Antibody substitutions against a Roseicella DUF1488 domain

The binder, an antibody Fv, covered a largely helical surface of a DUF1488 domain-containing protein from Roseicella, where small and aliphatic side chains lay among acids and amides. All structures and binding changes here were computed, and none was measured in the lab.

Target: MTELSTKPIAVRPRCDGRHLRFEMVDDGRRVACAISVMALEDLSGTRCYRPADQLKSFALAREQIEAIALNKINMKAQDASGLLTIWSNDVDDLLSNAG

Starting design: VH: EVQLQESGPSLVKPSQTLSLTCSVTGDDVLFGSWSWIRKFPGNKLEYMGYIFGLGRTIYHPSLKSRISITRDTSKNQYYLQLNSVTTEDTATYYCARWSGVYWGQGTSVTVSS VL: DIVLTQSPATLSVTPGDSVSLSCRASQSVQSFLHWYQQKSHESPRLLIKYAKYRVSGIPSRFSGSGSGTDFTLSINSVETEDFGMYFCQQANFKPYTFGGGTKLEIK

Predicted starting complex, target first:
């Protein structure tokens, strides 16, 4: 039986300003995630130079970020350390797909 | 906690513009993604489009020439405008959170002379 | 547009029966498939998101499975409040599309 939670538990910018870290819960397990600042800007439609801007931009696009992360978890796209990273290519796929 | 409520006319004449408002309580419209979905007679559902981020929109291609979804964060509302309606636009219109978790009650709109 | 084909169109059951509802996509939607219940004169109610994740507050008798093109909603031991329409919806390709629905009715 799969335990269900897709909400980020924690959201924080990285010191280098190139990624924002967050966590997802999948079947009771924590999955460490990151989204690149470029991907975040593509999703939110706003520039994210400062950490506070990154947090705001995450909040603006939270539902789409969660959807991308969950799909990548289902595809087992974590790296060797277990980190799942959302890149601009992932956002482009979500925004440009047509049926 | 989060509640959505549609408002607007129930009768619109052909060639006019249908304008609907969704009022949101319990959450901030700025920090969400918000959809319009309609249900035609015969139980067919159509995802019309949504607004997210700082005002980005995604529209159904068949509607793109006549649809507009906008929002007013000071009123905590978002809106549907559908131009040049015909009788084929007769439907129940729903506002909904993009996630699908929260829906308004729906508002029935008839397009007729 | 992605066509979602739901079968059967109508499913007649007695409370206590277990049932499976099918949704098939005309091309892969990965895991971006949601299930809704809609009773007469009510708004849609999200049951399952992303193929398999039950929404908070939805009874455990509901479960979802599948990926790609073939998806199933299962209801273990149908209760009287479960009768109504069930729709699948894909969110992988724009425009997002819904299936034609399955009516779950009392036998």
């Amino acid at each position: 039986m799969t335990e269900l939670s897709t909400k980020p538990i924690a959201v924080r910018p990285r010191c280098d300003g190139r990624h924002l870290r967050f966590e997802m819960v999948d079947d009771g397990r924590r999955v460490a995630c990151a989204i690149s600042v470029m991907a975040l800007e593509d999703l939110s439609g706003t520039r994210c130079y400062r950490p506070a801007d990154q947090l705001k931009s995450f909040a603006l696009a939270r539902e789409q970020i969660e959807a991308i992360a969950l799909n990548k978890i289902n595809m087992k796209a974590q790296d060797a350390s277990g980190l799942l990273t959302i890149w601009s290519n992932d956002v482009d796929d979500l925004l440009s797909n047509a049926g | 906690e989060v509640q959505l409520q549609e408002s607007g006319p129930s009768l619109v004449k052909p060639s006019q513009t249908l304008s609907l408002t969704c009022s949101v309580t319990g959450d901030d419209v700025l920090f969400g993604s918000w959809s319009w979905i309609r249900k035609f007679p015969g139980n067919k559902l159509e995802y019309m489009g949504y607004i997210f981020g700082l005002g980005r929109t995604i529209y159904h291609p068949s509607l793109k020439s006549r649809i507009s979804i906008t929002r007013d964060t000071s009123k905590n509302q978002y809106y549907l405008q559908l131009n040049s309606v015909t009788t084929e636009d007769t439907a129940t219109y729903y506002c909904a959170r993009w996630s699908g978790v929260y829906w308004g009650q729906g508002t029935s709109v008839t397009v007729s002379s | 547009d992605i066509v979602l084909t739901q079968s059967p169109a109508t499913l007649s059951v007695t409370p206590g029966d277990s049932v499976s509802l099918s949704c098939r996509a005309s091309q892969s939607v990965q895991s971006f498939l949601h299930w809704y219940q809609q009773k007469s004169h009510e708004s849609p109610r999200l049951l399952i998101k992303y193929a398999k994740y039950r929404v908070s507050g939805i009874p455990s008798r509901f479960s979802g499975s599948g990926s790609g093109t073939d998806f199933t909603l299962s209801i273990n031991s149908v209760e009287t409040e479960d009768f109504g329409m069930y729709f699948c919806q894909q969110a992988n390709f724009k425009p997002y599309t819904f299936g034609g629905g399955t009516k779950l009715e009392i036998k």

The prefixes H: and L: mark the binder's heavy and light chains, and unprefixed residues are the target's. Numbering is sequential along each chain and follows no antibody scheme. The heavy chain lay over A59 to A67 and D42 to T46, while the light chain covered A67 to N74 and the C-terminal tail. Each round was compared with the parent sequence, meaning the best design so far.

Round 1. H:S33K/H:L54T replaced a CDR-H1 serine that hydrogen-bonded to E63 and Q64, and a CDR-H2 leucine that rested against T46 and L60. In this model, the pair appeared to leave the binder far worse at binding. No reliable pose emerged. Lysine may have been too long for the serine's place, or threonine too short for the leucine's.

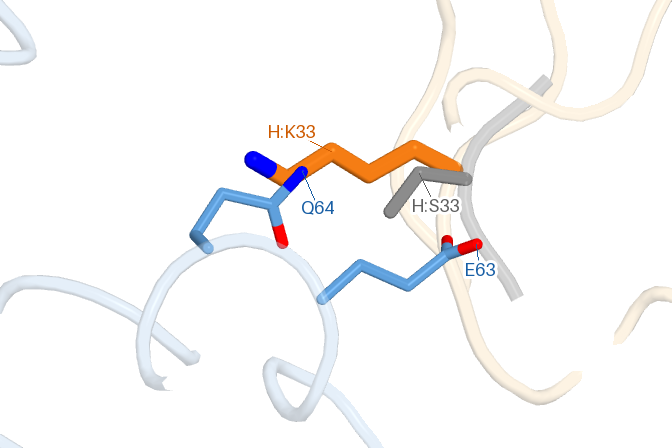
H:S33K near E63 and Q64, laid onto the parent's pose, with the old side chain gray, the new one orange and target residues blue. In every panel, a dashed line is a polar contact in that particular model; the text goes by what most predictions agree on, which may be fewer bonds.

Round 2. H:G32W changed a CDR-H1 glycine that only grazed E63. The mutant's predicted binding was diminished. Tryptophan lay against R62 and E63, but hydrogen bonds from H:S33 to E63 and from L:Q30 to N71 disappeared, suggesting that its bulk disturbed how both chains sat.

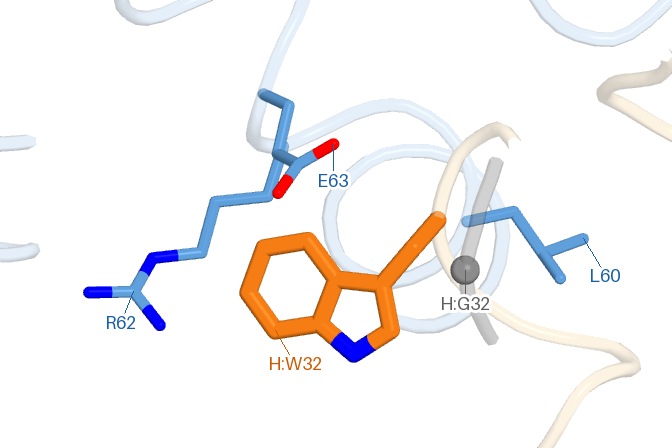
H:G32W with L60, R62 and E63.

Round 3. L:F32Y added a hydroxyl to a CDR-L1 ring that rested on A67 and N71. It strengthened modelled binding and was carried forward. Tyrosine kept the same partners, while H:S33 lost a hydrogen bond to E63. A more polar ring may have suited the neighboring amide, but the contacts did not explain the gain.

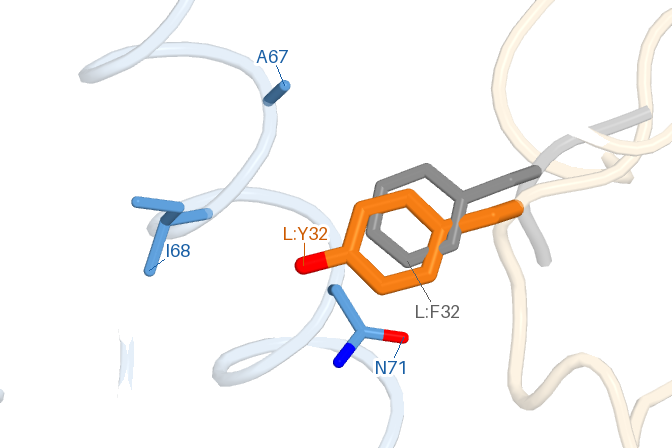
L:F32Y with A67, I68 and N71.

Round 4. L:Y53R replaced a CDR-L2 tyrosine that touched P8, L70 and N74 and hydrogen-bonded to N74. The substitution seemed neutral for predicted binding and was not kept. Arginine preserved the L70 contact and the N74 bond and formed a salt bridge with D26, which perhaps only compensated for losing the ring's packing.

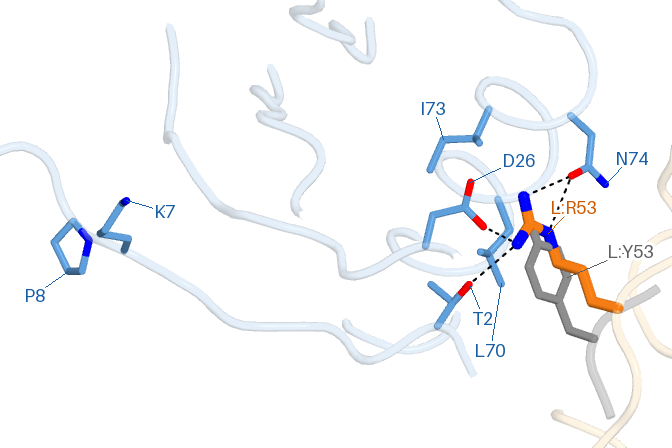
L:Y53R with P8, D26, L70 and N74.

Round 5. L:A91K lengthened a CDR-L3 alanine that had no consistent contact with the target. Its computed effect on binding was unfavorable. Lysine only brushed target L94, so it may have brought a charge near the interface without a partner to offset it.

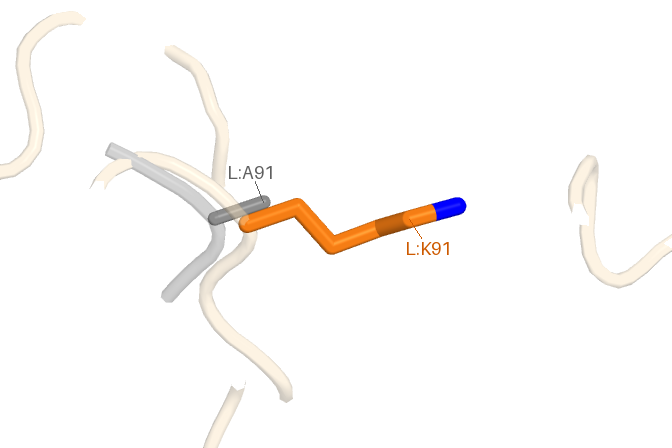
L:A91K, with no target residue close enough to be drawn.

Round 6. L:K94N changed a CDR-L3 lysine that lay against N97 and hydrogen-bonded to the backbone of target L94, S96, A98 and G99. The outcome was a predicted gain in binding, and the variant became the parent sequence. Asparagine bonded to N97 through its own backbone, H:S33 regained its E63 bond, and H:F52 settled on Q64. Although the residue made fewer contacts, its shorter side chain may have let the heavy chain sit better.

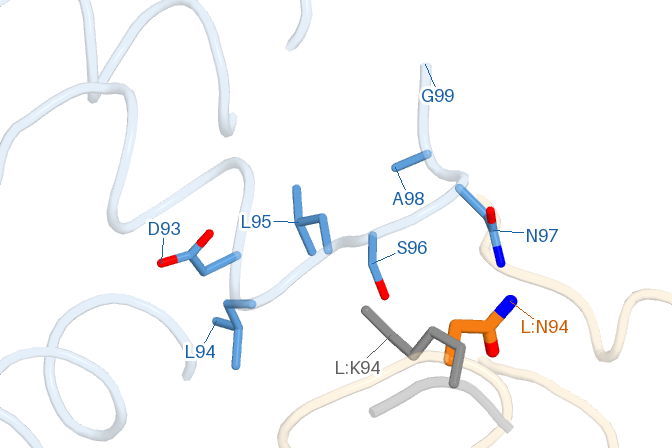
L:K94N with target residues D93 to G99.

Round 7. L:K52Q replaced a CDR-L2 lysine at the fringe of N74. In this model, it left the binder no better or worse at binding, and the parent sequence stood. Glutamine hydrogen-bonded to N74, but L:Y53 stopped packing there, so one contact may simply have been traded for another.

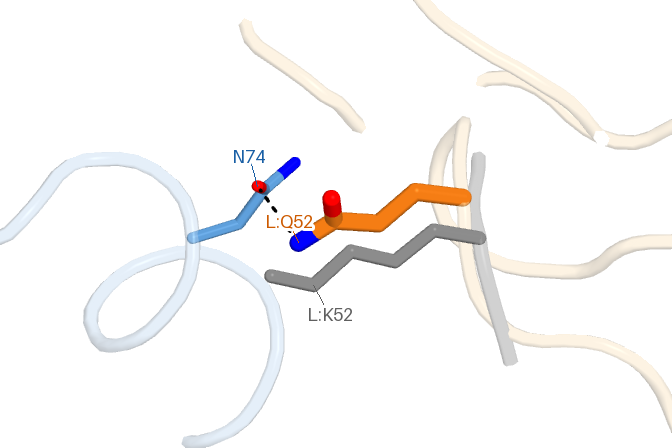
L:K52Q with N74.

Round 8. H:F31Y/L:Y53R altered a CDR-H1 ring lying on A59 and L60, along with the tyrosine touching P8, L70 and N74. The mutant's predicted binding was enhanced, and both substitutions were carried forward. H:Y31 kept the same partners, and L:R53 again engaged D26, L70 and N74. Arginine's neutrality in round 4 hinted at a role for the new tyrosine, but the parent sequence had since changed and H:F31Y was never tried alone.

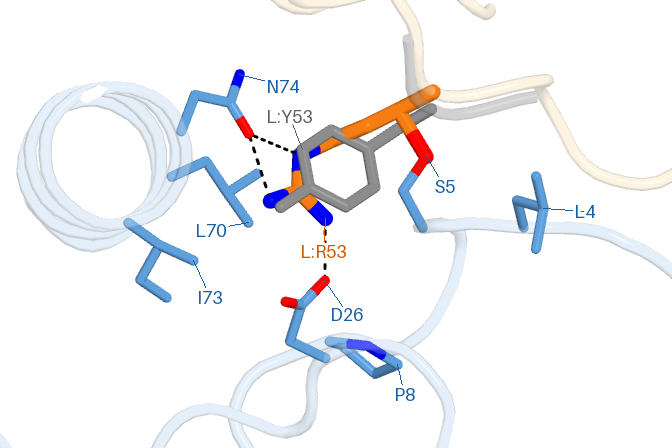
L:Y53R with P8, D26, L70 and N74.

Round 9. H:G53S/L:A91W enlarged a CDR-H2 glycine and the CDR-L3 alanine, which just reached L60 and target L94, respectively. Together they weakened modelled binding. Serine packed against L60 and tryptophan against A67 and target L94, but L:Y50 and L:K52 lost contacts with N74. Added bulk at either position may have eased the light chain off the helix.

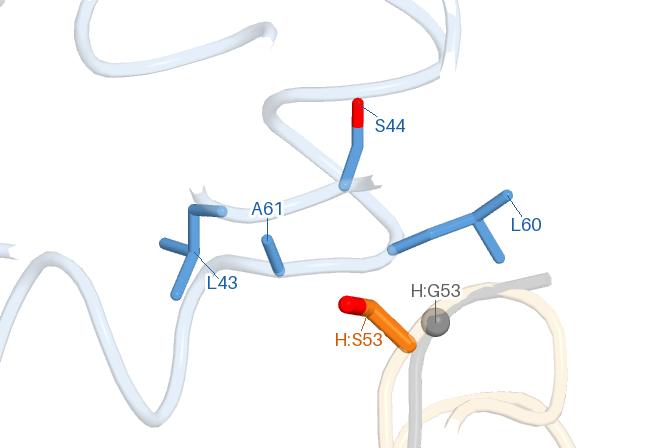
H:G53S with L43, S44, L60 and A61.

Round 10. H:R97H replaced the CDR-H3 arginine that formed a salt bridge with E63. This seemed to hurt predicted binding. Histidine managed a hydrogen bond to E63, and H:L30 lost contact with L60. Being shorter and mostly uncharged, histidine was probably a poorer partner for the carboxylate.

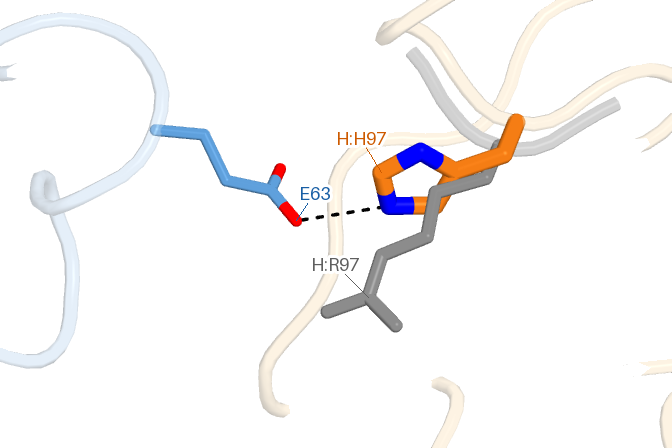
H:R97H with E63.

Round 11. H:Y50M/L:R53L changed a CDR-H2 tyrosine that skimmed Q64 and L95, and the arginine engaging D26, L70 and N74. The computed effect on binding was unfavorable. Methionine hardly reached Q64, while leucine kept only the L70 packing. Losing the polar bonds to D26 and N74 was a plausible cause, though removing the heavy-chain ring could also have mattered.

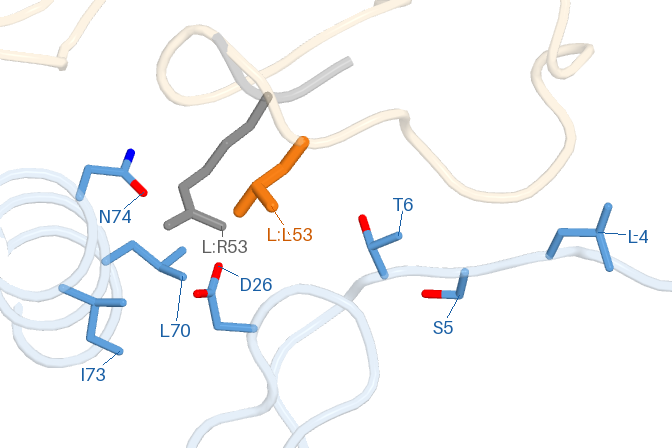
L:R53L with D26, L70, I73 and N74.

Round 12. H:L54D/L:R54F replaced the leucine resting on T46 and L60, and a CDR-L2 arginine that made slight contact with E3. The outcome was a large predicted loss of binding. Aspartate only skirted S44 and G45, phenylalanine met M1, and H:S33 lost a bond to E63. A charge probably suited the leucine's nonpolar site poorly, although neither substitution was isolated.

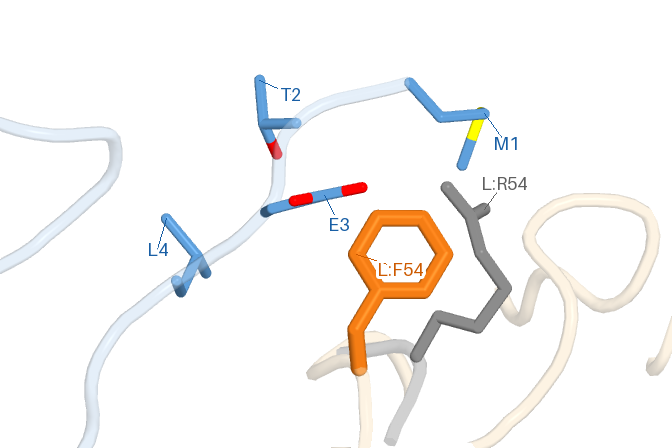
L:R54F with M1, T2, E3 and L4.

Round 13. H:W98H/L:Y50M changed the CDR-H3 tryptophan lying across E63, Q64 and A67, and a CDR-L2 tyrosine covering A67 and L70. In this model, the pair left the binder far worse at binding. Histidine scarcely met E63 and Q64, methionine packed on L70 and N71, and the pose shifted, breaking bonds made by H:R56 and L:S31. Both old rings had covered A67, whose small side chain likely left room that broad aromatics filled well.

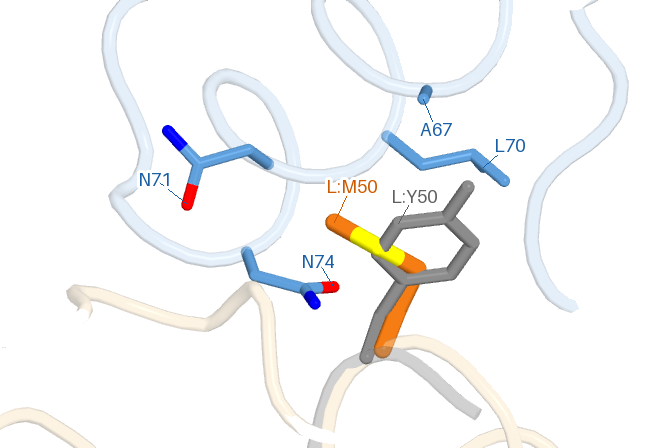
L:Y50M with A67, L70, N71 and N74.

Round 14. L:S31D/L:V55K replaced a CDR-L1 serine that hydrogen-bonded to N71 and N74, and a CDR-L2 valine with no lasting target contact. The mutant's predicted binding was greatly diminished. The binder took a different pose, with aspartate just reaching M38 and lysine still making no regular contact. Aspartate cannot donate a hydrogen bond as serine's hydroxyl does, which may have mattered, though an indirect effect of the lysine remained possible.

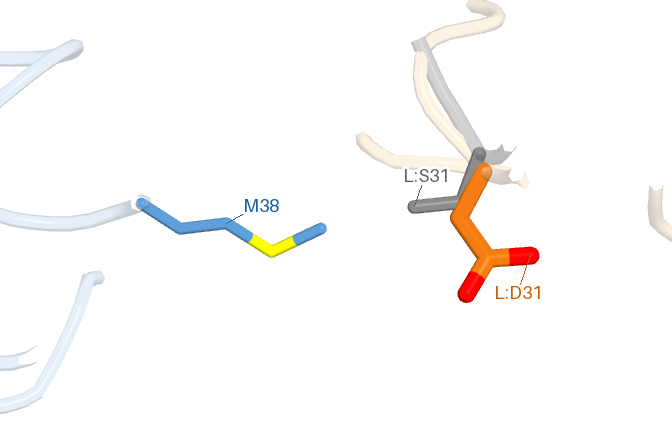
L:S31D near M38, with the old binder laid onto the new pose.

Round 15. H:S33G/L:R53G removed the side chains that bonded to E63 and Q64 and to D26 and N74, respectively. This weakened modelled binding. H:G33 kept a backbone bond to E63, and L:G53 only brushed target L4. New heavy-chain contacts with L60 and E63 apparently could not make up for the lost side chains.

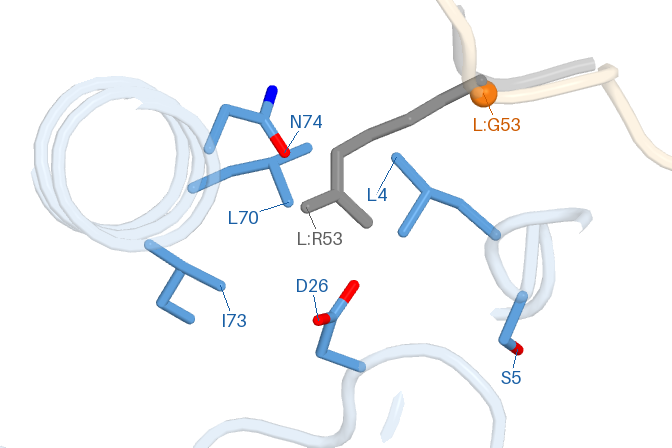
L:R53G with target L4, D26, L70 and N74.

Round 16. H:G53L enlarged the CDR-H2 glycine at the edge of L60. It seemed to hurt predicted binding. Leucine packed against L43, S44, L60 and A61, but H:S33 lost a bond to E63 and H:F52 left Q64. Filling this space probably displaced useful neighbors, a reading consistent with round 9.

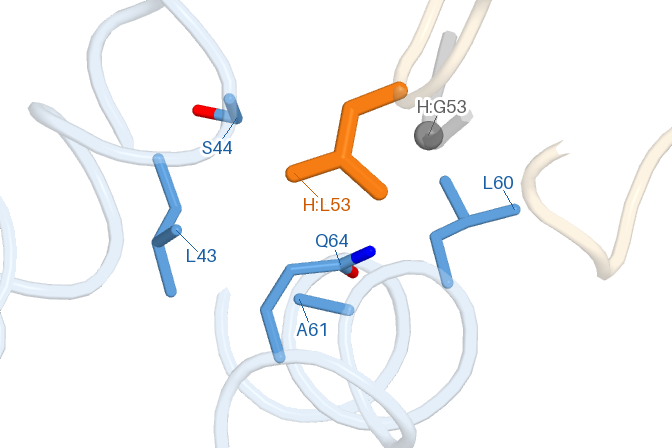
H:G53L with L43, S44, L60, A61 and Q64.

The best design overall came from round 8 and carried H:F31Y/L:F32Y/L:Y53R/L:K94N. It was predicted to bind far better than the starting design, with a confidently modelled interface.

Final design: VH: EVQLQESGPSLVKPSQTLSLTCSVTGDDVLYGSWSWIRKFPGNKLEYMGYIFGLGRTIYHPSLKSRISITRDTSKNQYYLQLNSVTTEDTATYYCARWSGVYWGQGTSVTVSS VL: DIVLTQSPATLSVTPGDSVSLSCRASQSVQSYLHWYQQKSHESPRLLIKYAKRRVSGIPSRFSGSGSGTDFTLSINSVETEDFGMYFCQQANFNPYTFGGGTKLEIK

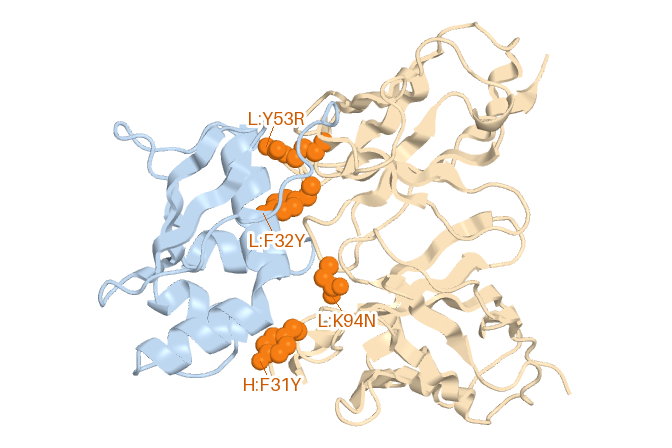
The final complex, with the target pale blue, the binder pale orange and side chains that differ from the start as orange spheres.

The predictions favored aromatic cover along the helix: H:Y31 on A59 and L60, H:W98 and L:Y50 around A67, and L:Y32 on N71, with nonpolar H:L54 against T46 and L60. Among these, they favored matched polar partners: arginine at H:97 for E63, small hydroxyls at H:33 for E63 and Q64 and at L:31 for N71 and N74, and asparagine at L:94 beside the tail. Position L:53 appeared to need a long side chain able to both cover L70 and bond to N74. Support for H:31, H:33, H:54, H:98, L:31 and L:50 came only from paired substitutions and was less certain.

The predictions argued against enlarging H:G32, H:G53 or L:A91, shrinking the central rings, and putting acids at H:54 or L:31. On this surface, extra contacts did not improve modelled binding when they came at the expense of existing bonds to E63, N71 or N74.